# Fitting a nanobody to a molybdopterin synthase subunit

Our starting design is a 112-residue nanobody set against the sulfur carrier subunit of Staphylococcus molybdopterin synthase. Every structure, gain, loss and tie described here is a computational estimate, with nothing measured.

Target: MQILYFAELKEILKKNTEIIEINDSISVKQLKETINAKYPEVSEKTYQIAVNEEFVQDNDTVKNMDIVALIPPVSGG

Starting nanobody: EVQLVESGGGLVQAGGSLRLSCVASGIESSSIAMAWYRQPPGNERDWVATIMRRSAAYADSVKGRFTVSRDNAKNTLYLQMNSLEPEDTATYYCWDFDYEIWGQGTLVTVSS

Here is the predicted structure of the unmutated complex.
């Protein structure tokens, strides 16, 4: 899966995209757990997730060929 | 230079409707995501809605009353606000996730 990072996530991780290989599919909840394990510095951050430009919920599925956008809230200042 | 300019704000009575626009200028291509935020008087800026190219998400407080849309040919983001309440009084700002810029804001005042 290709992950797109935005706003504070991009700044904290110092990258705007990353490819993470998965053998089959994972849930959106498992995706969040994978990110938090790989990057503890963003584990306290909140964000919405879009898969192939469509917003998803925790029980939705992410496949290896999907493009995943992590969209955090934007602070005003 | 990339700029966002909001418009369409004004004074409206409770139960009324307004349509806000956010025109992006100086862009090379439409962004993957844009958002509306609002800042009520004396409060922090709150999330209202975010739009991807194919879907949108809304804050619970506006769901069913507000609709975000975009016209990529005109580089314009819209917010249709229906059934307005005094609690919706705020300065409304648009945000572009690719260019990471705010507009100047447009004031919406909802009177009872």
């Amino acid at each position: 899966m290709q992950i797109l990072y935005f706003a504070e996530l991009k700044e904290i991780l110092k990258k705007n995209t990353e490819i993470i290989e998965i053998n089959d599919s994972i849930s959106v909840k498992q995706l969040k757990e994978t990110i938090n394990a790989k990057y503890p510095e963003v584990s306290e951050k909140t964000y919405q997730i879009a898969v192939n430009e469509e917003f998803v919920q925790d029980n939705d599925t992410v496949k290896n060929m999907d493009i995943v956008a992590l969209i955090p809230p934007v602070s005003g200042g | 230079e990339v700029q966002l300019v909001e418009s369409g704000g004004g004074l409206v009575q409770a139960g009324g409707s307004l349509r806000l626009s956010c025109v992006a200028s100086g862009i090379e291509s439409s962004s993957i995501a844009m958002a509306w935020y609002r800042q009520p008087p004396g409060n922090e800026r709150d999330w209202v809605a975010t739009i991807m190219r194919r879907s949108a998400a809304y804050a619970d407080s506006v769901k069913g009353r507000f609709t975000v849309s975009r016209d990529n040919a005109k580089n314009t983001l819209y917010l249709q606000m229906n059934s307005l309440e005094p609690e919706d009084t705020a300065t409304y700002y648009c945000w572009d996730f690719d260019y990471e810029i705010w507009g100047q804001g447009t004031l919406v005042t909802v009177s009872s």

Numbering runs sequentially along each chain, without an antibody numbering scheme.

The binder's CDR2 lies along the target's loop from Glu53 to Phe55. In CDR3, Phe97 rests on target Phe6, Ile71 and Val74, while Glu100 forms a salt bridge with target Lys10. Binder Tyr37, Trp95 and Trp102 also gather around Val74.

Each round mutates the best design so far, called the parent. Mutations always refer to the binder.

## Round 1: Thr50 to Arg

Suppose position 50 held arginine. Would this make a poorer binder?

Prediction: Yes, a far poorer one. Thr50, in CDR2, sits against target Phe55, whereas the variant has no reliable docked position. A long, charged side chain probably fits badly beside that aromatic ring.

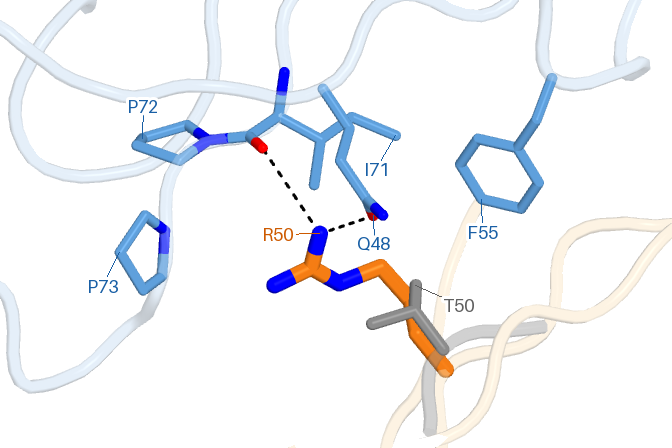
Thr50 to Arg near target Gln48, Phe55 and Ile71, with the old side chain gray, the new one orange and target residues blue. Each close-up shows one of several predicted models, with close polar atoms joined by dashes; the text goes by what most predictions agree on, which may be fewer bonds.

## Round 2: Arg54 to His, Ser55 to Arg, Phe97 to Glu

We need a binder at least as good as the parent. Does this variant clear that bar?

Prediction: No, it falls far short, and the model cannot place it confidently. In CDR2, Arg54 only grazes the target, but Ser55 hydrogen-bonds to the backbone of target Phe55. Glu97 would bring charge to a hydrophobic patch, a plausible problem, though the mutations cannot be judged separately.

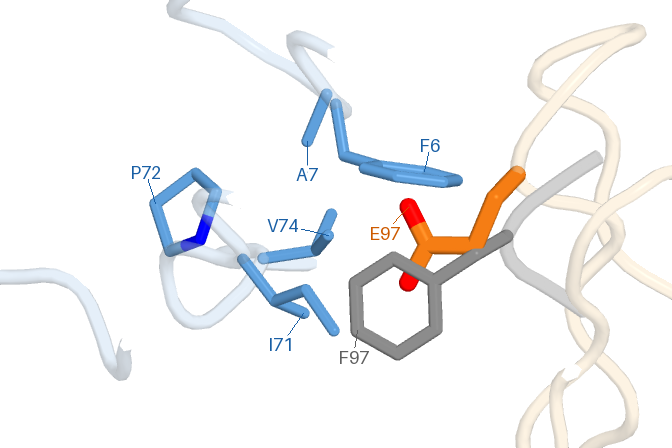
Phe97 to Glu, with target Phe6, Ile71 and Val74.

## Round 3: Arg54 to Trp, Ser55 to Ala, Asp98 to Ala

Quick check on this trio: gain, loss or wash?

Prediction: A large loss, with no dependable pose. Arg54 and CDR3's Asp98 are peripheral in the parent. Removing the Ser55 hydroxyl or adding a bulky tryptophan might disturb CDR2's fit, but neither is isolated here.

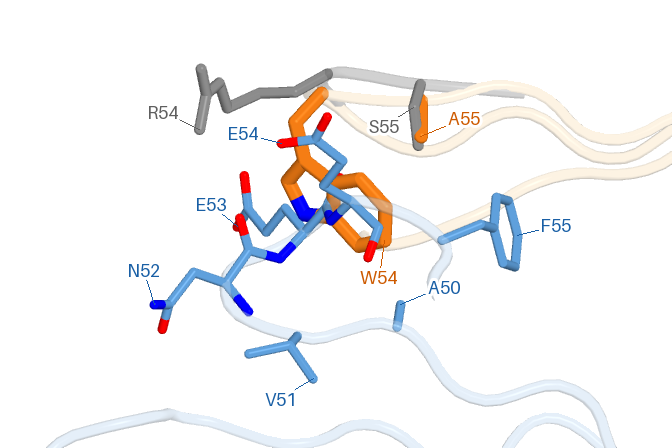
Arg54 to Trp and Ser55 to Ala, overlaid on the parent's pose beside target Glu53, Glu54 and Phe55.

## Round 4: Phe97 to Tyr

Would tyrosine here compromise the binder's hold?

Prediction: Unlikely; the hold would probably tighten. The ring keeps its contacts with target Phe6, Ile71 and Val74, and a hydrogen bond appears to the backbone of target Pro72. The added hydroxyl seems to find a polar partner without sacrificing packing. This variant becomes the parent.

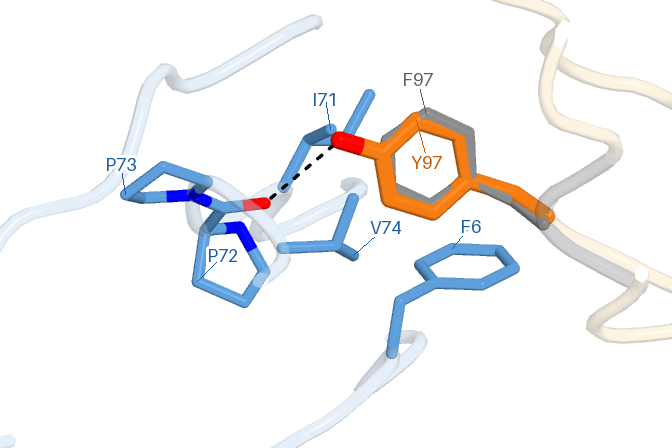
Phe97 to Tyr, with target Phe6, Ile71, Pro72 and Val74.

## Round 5: Ala56 to Gly

Would the nanobody bind less well with glycine at this CDR2 position?

Prediction: No, about as well as before. Either residue merely brushes target Phe55, suggesting that the methyl group contributes little. Binder Ile32 loses a contact with target Glu53, at no evident cost. The parent stays.

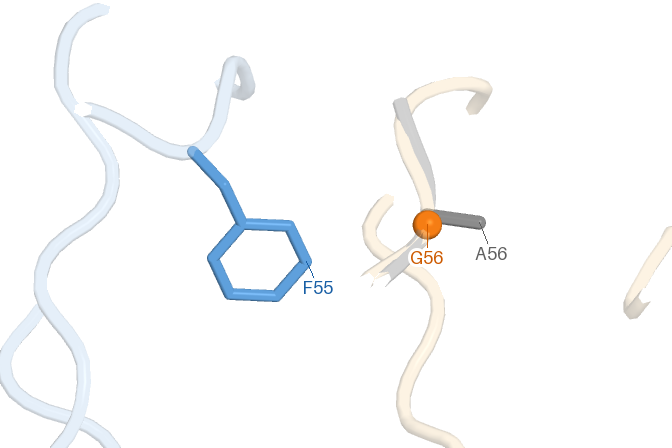
Ala56 to Gly, beside target Phe55.

## Round 6: Ile32 to Leu

Does leucine at this CDR1 position meet the parent's standard?

Prediction: Yes, it roughly matches it. Both isomers lie against target Phe6 and Glu53, so the shifted branch point appears to matter little. A tie leaves the parent unchanged.

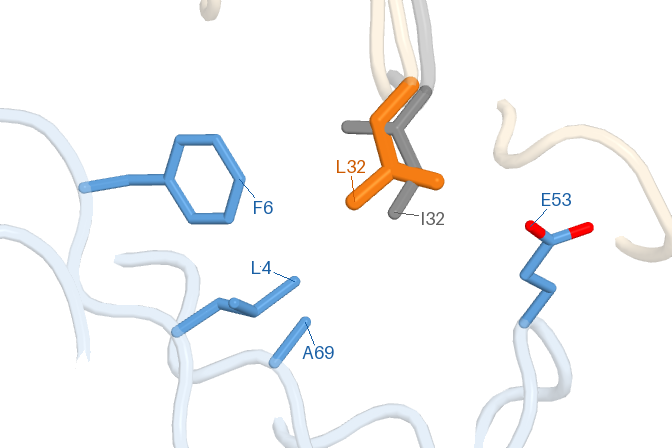
Ile32 to Leu, with target Leu4, Phe6, Glu53 and Ala69.

## Round 7: Ile32 to Phe, Ala33 to Gly, Arg53 to Tyr

Do these add up to a gain, a loss or a wash?

Prediction: A heavy loss, leaving the binding position uncertain. The set enlarges the residue against target Phe6, trims Ala33 near target Ile71, and removes Arg53's salt bridge to target Glu53. Any of these could contribute.

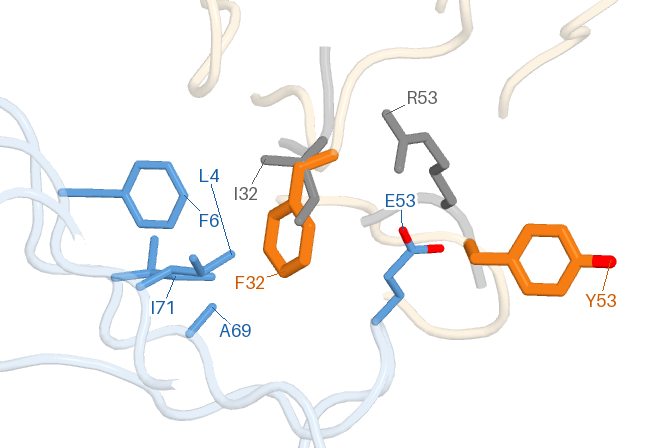
Ile32 to Phe and Arg53 to Tyr, with target Phe6, Glu53 and Ile71.

## Round 8: Arg53 to Gly

Is glycine here likely to weaken the grip?

Prediction: Yes, it probably does. Arginine packs against target Glu53 and pairs with its charge, while glycine hardly reaches it. Binder Ile32 also loses Glu53, and a new contact between binder Met52 and target Ala69 apparently cannot compensate in this parent.

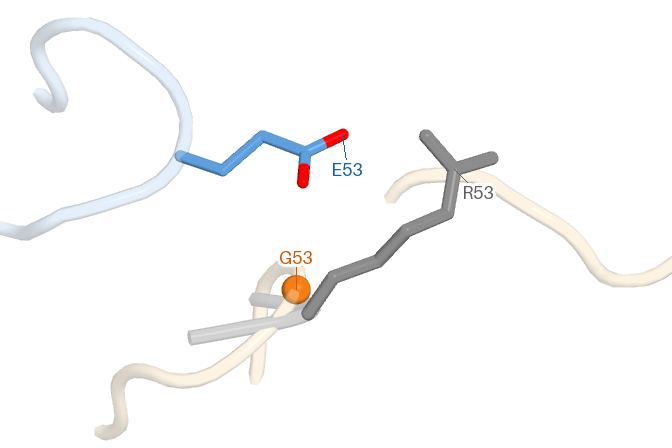
Arg53 to Gly, beside target Glu53.

## Round 9: Trp95 to Val

Suppose CDR3 carried valine at 95. Would binding suffer?

Prediction: Yes, severely, and no convincing pose emerges. Tryptophan offers a broad surface to target Val74. Valine is hydrophobic too, but probably too small to replace it.

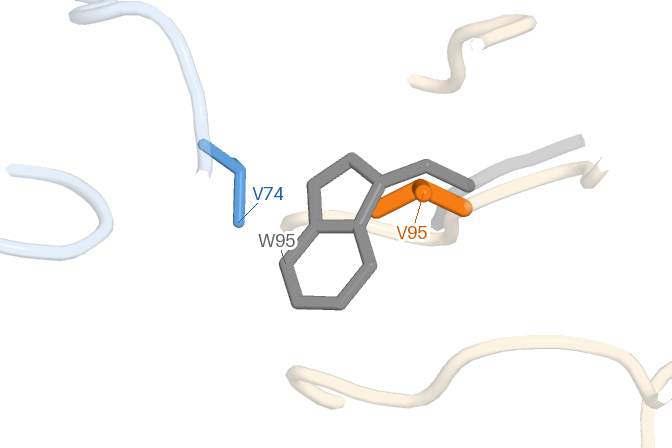
Trp95 to Val, beside target Val74.

## Round 10: Ser55 to Pro

Is the proline variant at least the parent's equal?

Prediction: No, it falls well below. Packing against target Glu54 disappears, along with the hydrogen bond to target Phe55's backbone, leaving only a glancing contact. Proline has neither a hydroxyl nor a backbone NH to donate, and its rigid ring may also distort the loop.

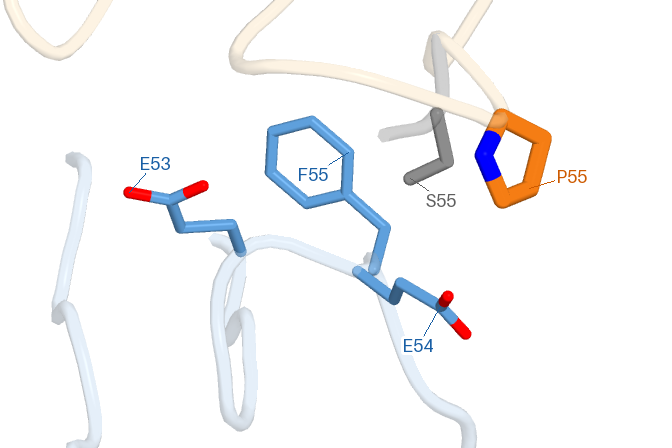
Ser55 to Pro, with target Glu53, Glu54 and Phe55.

## Round 11: Ile32 to Leu, Arg53 to Gly, Ala57 to Asn

Taken together: gain, loss or wash?

Prediction: A gain. In CDR2, Asn57 keeps alanine's contact with target Phe55 and adds packing and a hydrogen bond to target Gln48. Binder Tyr97 now reaches target Ala7, while Leu32 makes only light contact and the position 53 salt bridge is gone.

Earlier, Leu32 alone was neutral and Gly53 alone unfavorable. That points toward Asn57, but it is never tested alone, and the mutations may work together. All three carry forward in the new parent.

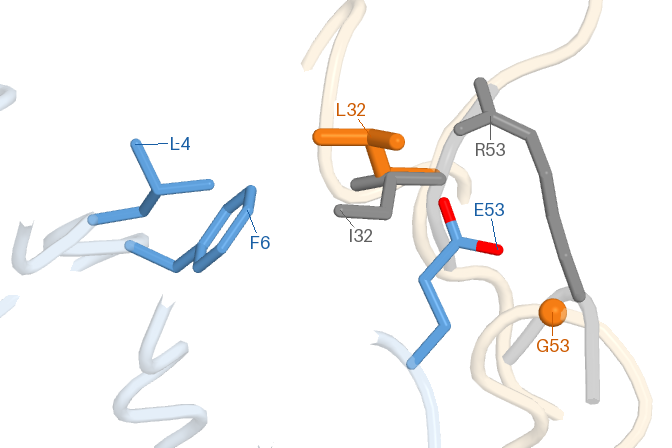
Ile32 to Leu and Arg53 to Gly, with target Leu4, Phe6 and Glu53.

## Round 12: Thr50 to Ala, Arg54 to Leu, Tyr97 to Gln

Would this combination loosen the hold?

Prediction: Yes, greatly, and the docking becomes unreliable. Alanine offers target Phe55 less surface than threonine, and glutamine lacks the ring that covers the patch around target Phe6. Arg54 only skims target Glu53. The cost cannot be divided among them.

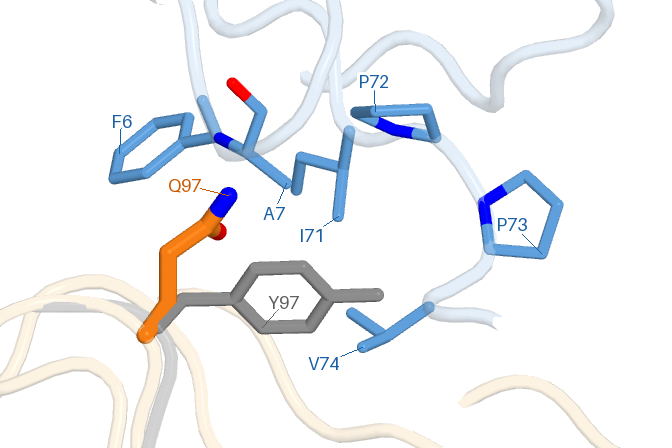
Tyr97 to Gln, overlaid on the parent's pose with target Phe6, Ile71, Pro72 and Val74.

## Round 13: Met34 to Leu

With leucine at 34, do we get a poorer binder?

Prediction: No, one about as good. Neither side chain at this CDR1 position makes lasting contact with the target, which may explain the tolerance. The parent keeps methionine.

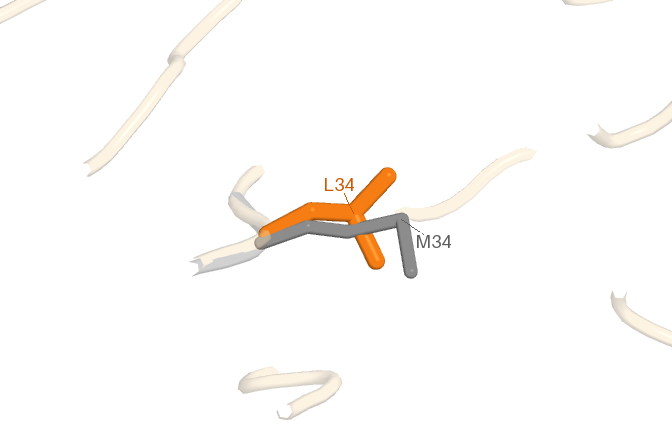
Met34 to Leu, with no target residue close enough to draw.

## Round 14: Leu32 to Phe

We want to match the parent or beat it. Does phenylalanine manage that?

Prediction: No, it falls short. Leucine lightly touches target Leu4, Phe6 and Glu53, whereas phenylalanine packs against these and Ala69. The contacts do not explain the loss, a reminder that touching more need not mean fitting better.

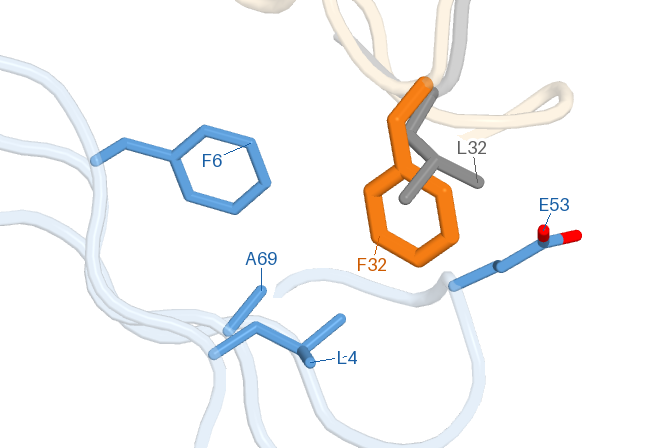
Leu32 to Phe, with target Leu4, Phe6, Glu53 and Ala69.

## Round 15: Leu32 to Asp, Thr50 to Ser, Gly53 to Trp

Where does this set land: gain, loss or wash?

Prediction: A large loss. Asp32, Ser50 and Trp53 pack against target Phe6, Phe55 and Glu53, respectively, so contact alone does not account for it. Aspartate may be uncomfortable beside an aromatic ring and near acidic Glu53, but the other mutations could matter as much.

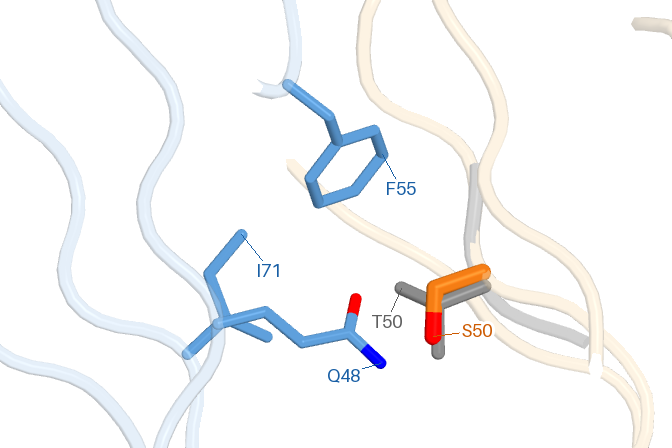
Thr50 to Ser, with target Gln48, Phe55 and Ile71.

## Round 16: Ala33 to Val

Would valine at this CDR1 position put the hold at risk?

Prediction: Unlikely; it would probably strengthen it. Alanine scarcely reaches target Ile71, while valine nestles against both Ile71 and Phe6. Its extra methyl groups seem to fill a hydrophobic gap, even though binder Met52 gives up contact with target Ala50 and Ile71. The mutation is kept.

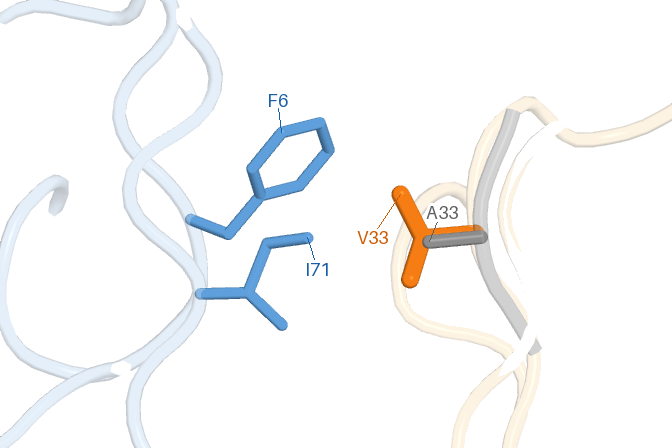
Ala33 to Val, with target Phe6 and Ile71.

## The best design

The round 16 variant is the overall best, predicted to bind far better than the start, with a confidently modelled interface. It carries Ile32 to Leu, Ala33 to Val, Arg53 to Gly, Ala57 to Asn and Phe97 to Tyr.

Final nanobody: EVQLVESGGGLVQAGGSLRLSCVASGIESSSLVMAWYRQPPGNERDWVATIMGRSANYADSVKGRFTVSRDNAKNTLYLQMNSLEPEDTATYYCWDYDYEIWGQGTLVTVSS

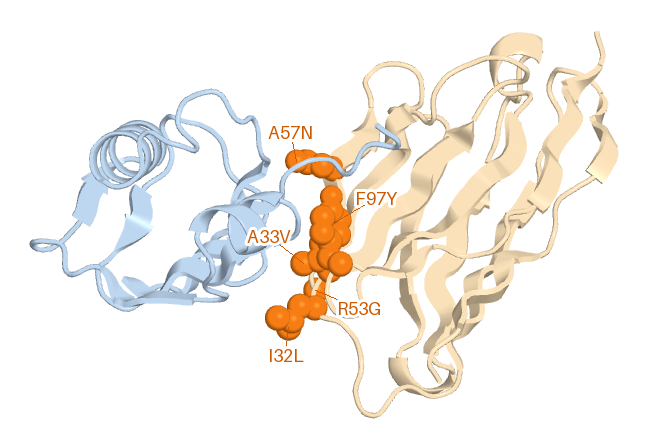
The final complex, with the target pale blue, the binder pale orange and side chains that differ from the start as orange spheres.

## What this target wants

The predictions favor hydrophobic cover over target Phe6, Ile71 and Val74. On the binder, that means valine at 33, leucine or isoleucine at 32, a broad tryptophan at 95, and tyrosine at 97, which also bonds to target Pro72's backbone. Framework Tyr37 and Trp102 stay against Val74, though their importance is untested.

Around target Phe55 and Gln48, the favored design uses compact polar residues: Thr50, Ser55 and Asn57, the latter two making hydrogen bonds. Binder Met52 and Trp47 add packing. Arginine at 53 helps in an earlier parent, yet the best design does without its salt bridge.

The predictions argue against arginine at 50, proline at 55, valine at 95 and phenylalanine at 32. Charge against the hydrophobic patch also looks risky, although that evidence comes only from combined mutations.